Client: The surface this antibody Fv covers is a stretch of strands, with neighbouring loops and one side of a helix, on small ribosomal subunit protein bS16 from Lactobacillaceae.

The target sequence is: MAVKIRLKRMGAKKRPFYRVVIADSRSPRDGRFIETVGTYNPISQPAEIKLDEEKILSWLGNGAQPSDTVRNLLSNAGILAKYNESKSGKKPAKKATTKEASAKKPTDKNTVAEIKAYLDAQGTAYTSSAKKADLLALV

The starting antibody is: VH: EVQLVESGAEVKKPGSSVKVSCKASGGTFSNYAISWVRQAPGQGLEWMGRILPGFSITRYAQKFQGRVTITADESTSTAYMELSSLRSEDTAVYYCARRGDGYYDNDFAYWGQGTTVTVSS VL: QSALTQPASVSGSLGQSVTISCTGTSSNIGGYFYVSWYQQHPGKAPNLMIYDTNRASGVSNRFSGSKSGNTASLTISGLQAEDEADYYCSSYDDNFRPVFGGGTKLTVL

Predicted structure:
Amino acid sequence: MAVKIRLKRMGAKKRPFYRVVIADSRSPRDGRFIETVGTYNPISQPAEIKLDEEKILSWLGNGAQPSDTVRNLLSNAGILAKYNESKSGKKPAKKATTKEASAKKPTDKNTVAEIKAYLDAQGTAYTSSAKKADLLALV
Amino acid sequence: EVQLVESGAEVKKPGSSVKVSCKASGGTFSNYAISWVRQAPGQGLEWMGRILPGFSITRYAQKFQGRVTITADESTSTAYMELSSLRSEDTAVYYCARRGDGYYDNDFAYWGQGTTVTVSS
Amino acid sequence: QSALTQPASVSGSLGQSVTISCTGTSSNIGGYFYVSWYQQHPGKAPNLMIYDTNRASGVSNRFSGSKSGNTASLTISGLQAEDEADYYCSSYDDNFRPVFGGGTKLTVL
């Protein structure tokens, strides 16, 4: 099942207020909401934004796709930057297994995670979307 | 028709743990939050926590943080609540509840029958 | 925070109307969170009556919910003996966790 992070309009016609919700992508704006992760009042000065960062990061890690407006809210709050840093391969899981993989040159039998751990130990930069072959070329 | 069936009553000693099950039927399990709500004798309802089964994402009431663990098994459509370090104050009826199907995320539309847990020395 | 305050008891005579209040804060009921209402008879599980301003399936139109400021209200018109029960409101706390009010015992005279 695909999920989105989007706005649900709550307020009166002339005074809109939004919840930031996790929803099923197959049901557009009328779709079932899974949970609320924030509130957004664009009318107030300054705009009032309350975001559950920990919960949103968890949903992003589960593949939730923010709408364009929500993406802007998350970017302005620094949440997307924090998510991208956690995704770029500086993960705790590299400690035990990564130490052995980092000591040996990785091959195509290694996982992407193991190859990234080796490159991290070498200080070699790579994009989080890099394919296995691209990563091995940097070894 | 969504139905929630809980495990049977339990009698426990102080300091032990209890694990109550909640089997769901008649609907999609993975996409709907299952909450646990307890009620001590003569007292009100107290929300303990919830799980989103398909994602194993949990949220707990602060009061129970560190003592409660909520899990789910998608293959059996069953949620579980485990409460550790039991005291006499934990004597209560424990309900599971599922959210409704619609646009609302805090409407407990479906309830289990309740599981009585008695903690006595 | 046990954020939601309800009166401990209310009473009304058969055929009359009663209103049960649920008072929260600007961060829950006065913010933009839904309020739901539950009826519970002795020895039974709670039963959803109202979510936001909607009646749950099978609930009589004698039950209605409203919200103004930090206070939500459940109104029961045309009281019947079967309406004698405990009533709970529910909303969210500041961390998006469900919370219940303390409950109100309705006595039908």

Consultant: The structures and outcomes are all model predictions, so experiments might show different effects on binding. H: and L: mark the antibody's heavy and light chains, target residues have no prefix, and numbering is sequential along each chain. Each variant is built on and compared with the incumbent, the best design so far.

Client: Will the target be bound less tightly after H:R50G and H:D105G?

Consultant: Yes, far less tightly, the predictions say. In the starting design, H:R50 forms a salt bridge with E35, while H:D105 forms one with R19 and hydrogen-bonds to T36. Glycine has no side chain to supply these links. The variant has no reliable modelled placement, and the two substitutions' effects cannot be separated.

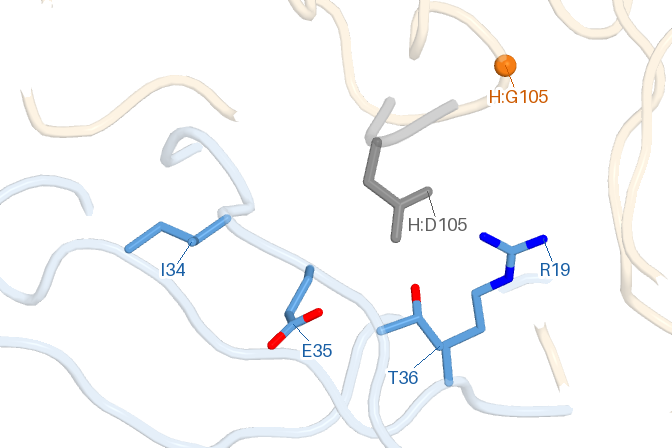
H:D105G is overlaid on the earlier pose near R19, I34, E35 and T36, with the old side chain gray, the new residue orange and target residues blue. Each close-up shows one of several predicted models, with close polar atoms joined by dashes; the text goes by what most predictions agree on, which may be fewer bonds.

Client: Could H:F55H give the binder a tighter hold on the target?

Consultant: No, a looser hold is predicted. H:F55 rests against M1, V3, W59 and N62. Histidine is smaller and more polar, so it may suit this largely hydrophobic patch less well, though its own contacts are uncertain.

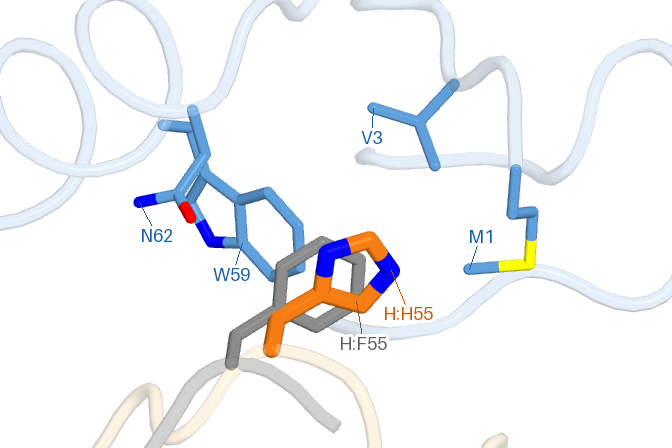
H:F55H is shown with M1, V3, W59 and N62.

Client: Should L:F33W go into the affinity-maturation round?

Consultant: Yes; it seems to boost predicted binding, and this variant becomes the incumbent. L:F33 lies against R19 and T39. Tryptophan keeps both and reaches T36, so its larger ring probably covers the strands more fully. Among the changes elsewhere, H:G102 gains a backbone hydrogen bond with F33 and H:Y103 settles against R32, while H:Y32 loses its packing there.

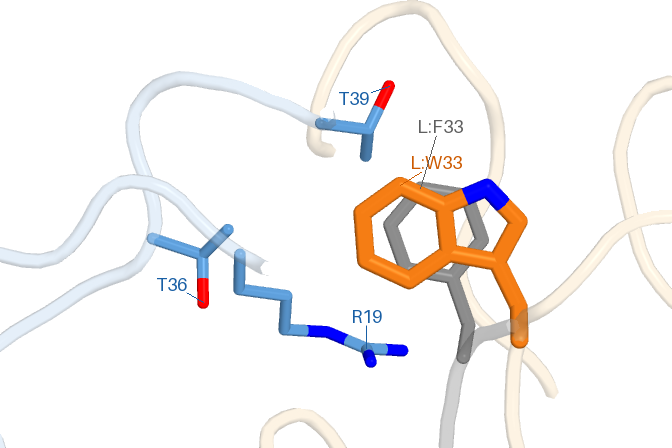
L:F33W is shown with R19, T36 and T39.

Client: Will binding be weaker after H:Y32V and L:F96R?

Consultant: Yes, it is predicted to be much weaker. Valine cannot reproduce the hydrogen bond from the H:Y32 side chain to R32. L:F96 lies across V37, G38, K50 and D52, where arginine would replace a flat ring with a flexible positive group near a lysine. Either could hurt, and no dependable bound structure emerges to tell which.

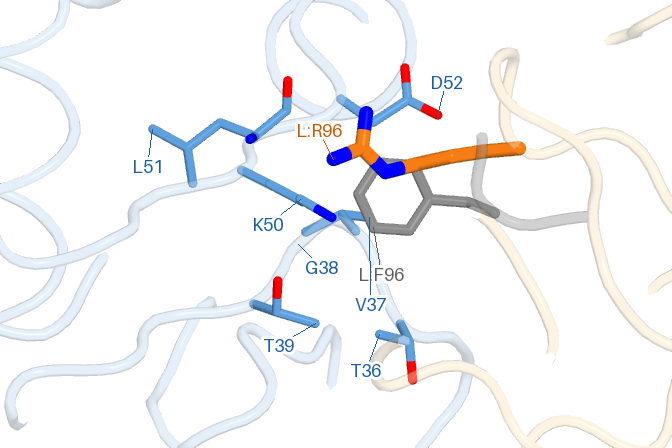
L:F96R is shown with nearby residues including V37, G38, K50 and D52.

Client: Could H:I57V with L:D94S tighten the hold?

Consultant: No, the modelled hold is looser. H:I57 contacts K55 and W59, but the antibody shifts and the shorter valine meets E53 and E54 instead. Serine only grazes K50, giving up the salt bridge that L:D94 makes in the incumbent. The hydrogen bond from H:Y32 to R32 also disappears, so the cost may be spread across the interface.

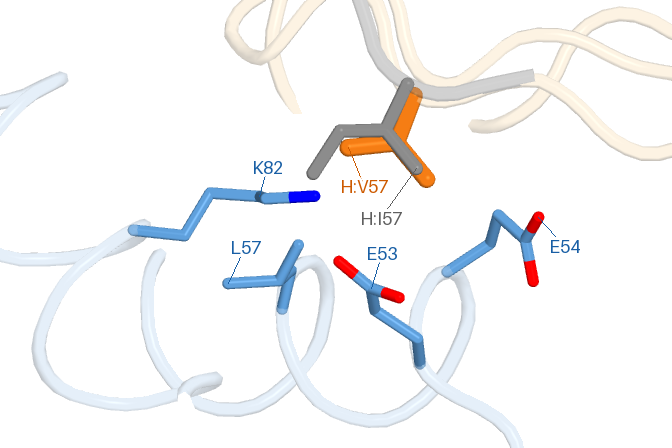
H:I57V is shown near E53, E54, L57 and K82, with the old binder overlaid on the new pose.

Client: Does H:L52K belong in the maturation round?

Consultant: No; it is expected to undermine binding severely. H:L52 nestles against I34, E35 and W59. Lysine might seem a partner for E35, but placing its charge between I34 and W59 is probably costly. That is an inference, since the variant cannot be positioned with confidence.

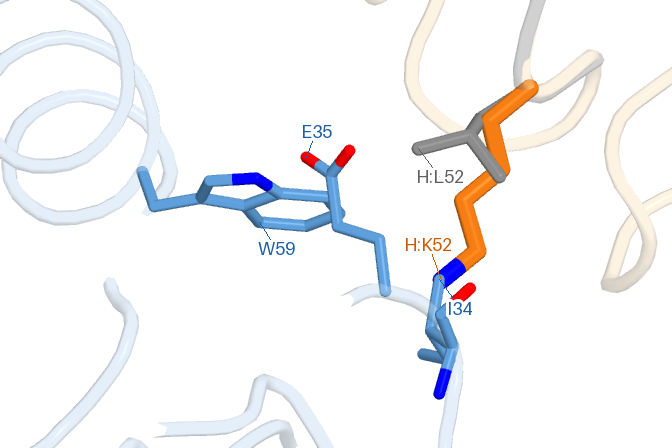
H:L52K is overlaid on the earlier pose beside I34, E35 and W59.

Client: Will the target be held less tightly after H:F55Y and H:D101A?

Consultant: Yes, less tightly in the model. Tyrosine keeps V3 and W59 but loses M1. Alanine rests against R32 without the backbone hydrogen bond seen with H:D101. The surrounding loop's contacts change too: H:G102 loses its bond to F33, and H:Y103 trades G31 and R32 for K8 and R9. This rearrangement may explain the decline, though neither substitution is isolated.

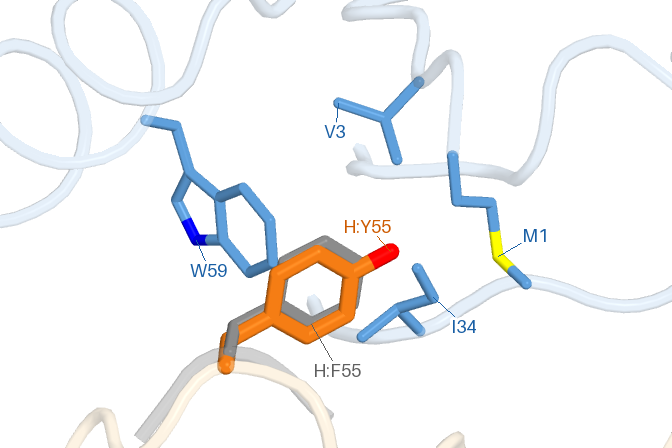
H:F55Y is shown with M1, V3, I34 and W59.

Client: Could H:F55Y paired with H:I57T give a firmer grip?

Consultant: No, the computed grip stays similar, so the incumbent remains. Tyrosine exchanges M1 for I34 while keeping V3 and W59. The smaller, more polar threonine only brushes E35, K55 and W59, where isoleucine sits against the latter two. L:D94 also swaps its K50 salt bridge for a backbone hydrogen bond. Gains and losses may cancel.

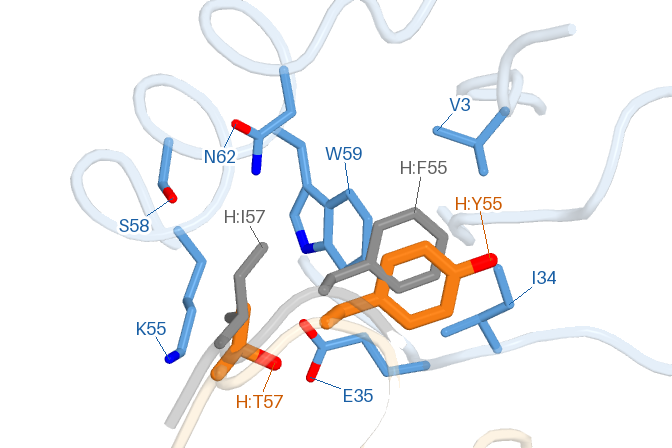
H:F55Y and H:I57T are shown with V3, I34, E35, K55, S58, W59 and N62.

Client: Should L:F96L go into the maturation round?

Consultant: No; predicted binding falls sharply, leaving no trustworthy bound arrangement. Leucine is still hydrophobic, so that property alone seems insufficient over V37, G38, K50 and D52. A flat ring probably fits against the backbone at G38 better than a branched side chain does.

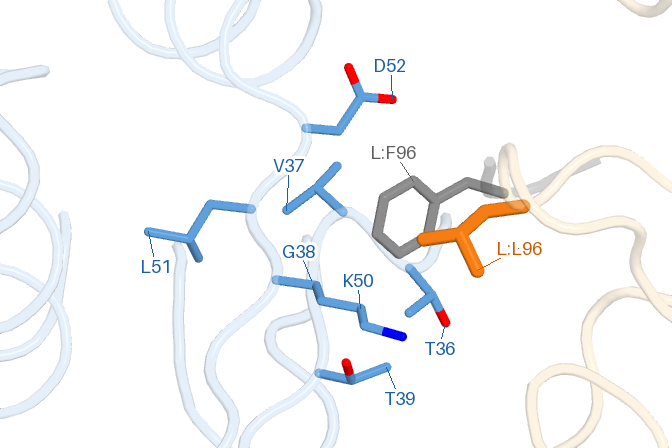
L:F96L is overlaid on the earlier pose near V37, G38, K50 and D52.

Client: Will the target be bound less tightly after H:L52F and L:G31L?

Consultant: No, more tightly by prediction, and both join L:F33W in the incumbent. H:F52 contacts M1 and I34, where leucine meets I34, E35 and W59. L:G31 has no consistent contact, whereas leucine there reaches F17. Both add hydrophobic surface, which plausibly helps, but this pair alone cannot divide the credit.

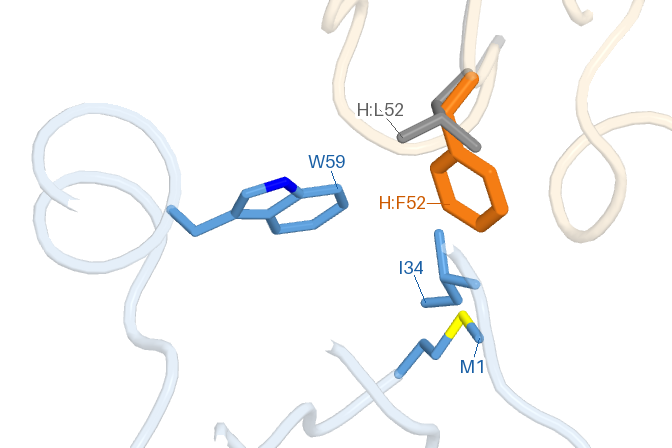
H:L52F is shown near M1, I34 and W59, with the old binder overlaid on the new pose.

Client: Could H:I57S and L:R97Q strengthen the hold?

Consultant: No, the predicted hold is about the same, and neither is kept. Serine retains isoleucine's contact with W59. L:R97 has no stable target partner, and glutamine merely skims E35 and K55, so little may be at stake at either position. H:R59 loses its salt bridge with D52 without an evident net cost.

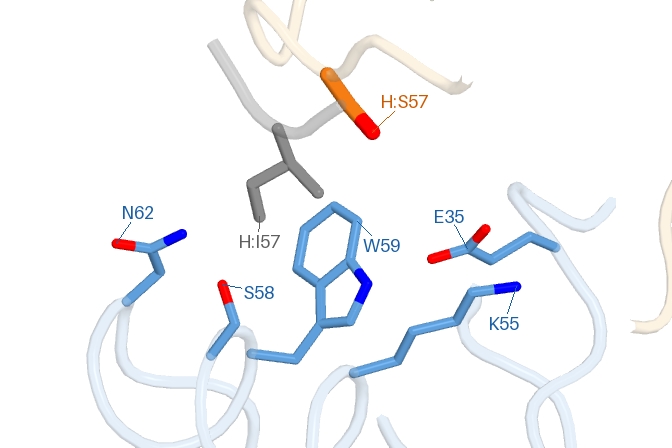
H:I57S is shown with E35, K55, S58, W59 and N62.

Client: Should the maturation round include H:I57L and H:R99Y?

Consultant: No; together they seem to undermine modelled binding. Leucine contacts W59 just as isoleucine does. H:R99, however, hydrogen-bonds to the backbone of F33 and I34, which tyrosine hardly reaches. Losing arginine's long reach and hydrogen-bond donors is the likelier cause, although leucine may contribute.

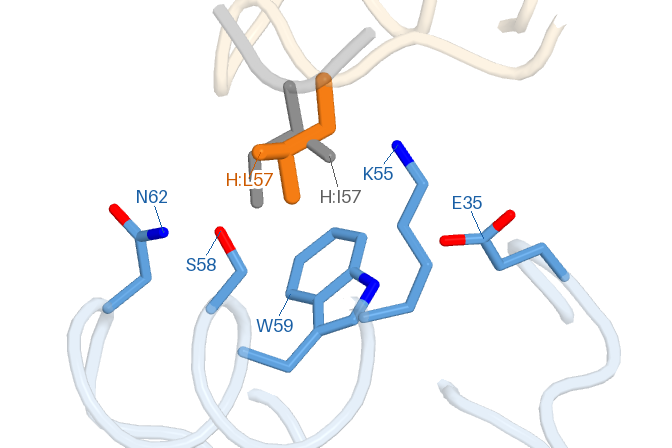
H:I57L is shown with E35, K55, S58, W59 and N62.

Client: Will binding weaken after H:Y32D and H:F55Y?

Consultant: No, it is predicted to strengthen, and both enter the incumbent. H:Y32 by now makes only glancing contact with the target's R32, whereas aspartate forms a salt bridge with it. H:Y55 keeps V3 and W59, exchanging M1 and N62 for I34. Elsewhere, the salt bridges from H:R50 to E35 and H:R59 to D52 disappear. The new charge pair is a plausible source of the gain, since earlier pairings with H:F55Y bring no improvement, but it is not examined alone.

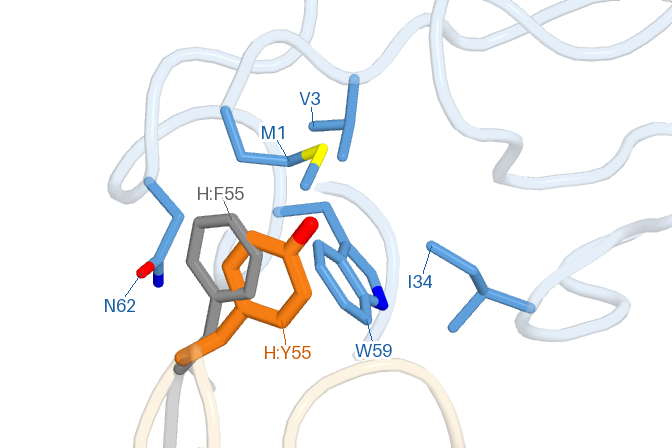
H:F55Y is shown with M1, V3, I34, W59 and N62.

Client: Could H:Y55L and H:Y104I give a tighter hold?

Consultant: No, a far looser one is computed. Leucine keeps W59 and picks up M1 but loses V3 and I34, while H:F52 comes away from E35 and W59. H:Y104 only brushes F33, and isoleucine there makes no lasting contact. Disrupted aromatic packing around W59 may be responsible, though H:Y104 could also support its own loop.

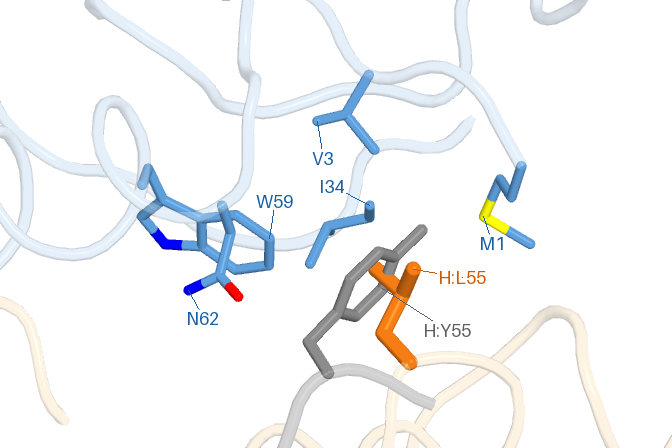
H:Y55L is shown with M1, V3, I34, W59 and N62.

Client: Should the reversal H:F52L go into the round?

Consultant: No; it lowers predicted binding. Leucine keeps I34 and W59 but lacks the ring's contact with E35, and both H:I57 and H:R59 lose S58. H:R50 regains its bridge with E35, apparently without compensating. This single substitution supports phenylalanine in the current background, probably because it fills the space better.

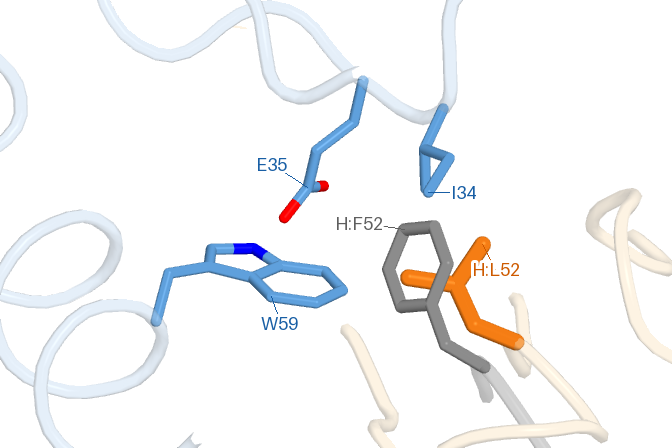
H:F52L is shown with I34, E35 and W59.

Client: Will the target be bound less tightly after H:D105L?

Consultant: Yes, far less tightly, according to the model. Leucine preserves contact with F33 and adds E35, but forfeits aspartate's salt bridge with R19 and hydrogen bond to T36. Salt bridges return at H:R50 and H:R59 without rescuing it. The polar links of H:D105 therefore seem important, consistent with the earlier variant containing H:D105G.

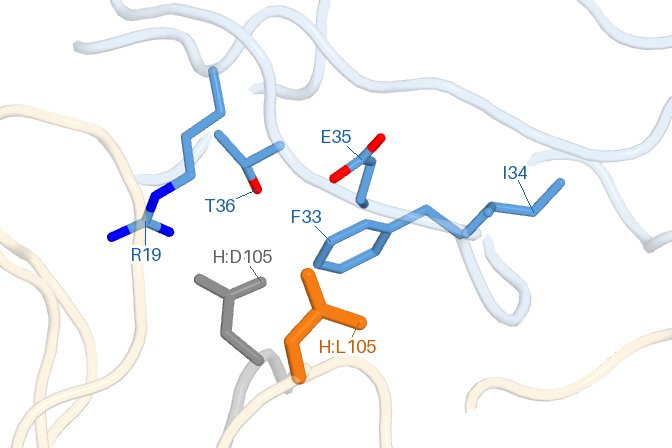
H:D105L is shown with R19, F33, I34, E35 and T36.

Client: Which design comes out best overall?

Consultant: The one carrying H:Y32D, H:L52F, H:F55Y, L:G31L and L:F33W. It is predicted to bind far better than the start, with moderate confidence in the modelled interface.

Its sequence is: VH: EVQLVESGAEVKKPGSSVKVSCKASGGTFSNDAISWVRQAPGQGLEWMGRIFPGYSITRYAQKFQGRVTITADESTSTAYMELSSLRSEDTAVYYCARRGDGYYDNDFAYWGQGTTVTVSS VL: QSALTQPASVSGSLGQSVTISCTGTSSNIGLYWYVSWYQQHPGKAPNLMIYDTNRASGVSNRFSGSKSGNTASLTISGLQAEDEADYYCSSYDDNFRPVFGGGTKLTVL

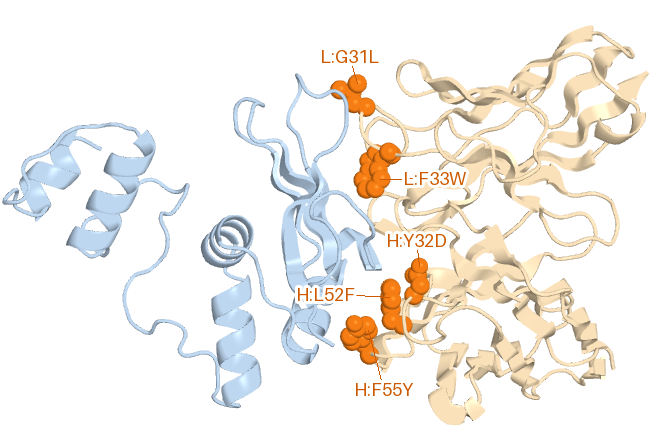
The whole final complex shows the target in pale blue and the binder in pale orange, with side chains that differ from the start as orange spheres.

Client: What does this target want from a binder?

Consultant: The predictions favor aromatic packing supported by well-placed polar groups. Single substitutions support phenylalanine at L:96 over V37 and G38, tryptophan at L:33 against R19, T36 and T39, phenylalanine at H:52 beside I34 and W59, and aspartate at H:105 facing R19 and T36. At H:55, phenylalanine or tyrosine appears to suit V3 and W59.

Paired substitutions suggest, less firmly, aspartate at H:32 opposite R32, leucine at L:31 against F17, and keeping H:R99 and H:D101 along the stretch from R32 to I34. H:57 accepts smaller polar residues in some combinations, without a gain.

The predictions argue against lysine at H:52, histidine at H:55, removing the ring at L:96 or probably H:55, and trading the charge at H:105 for hydrophobic bulk.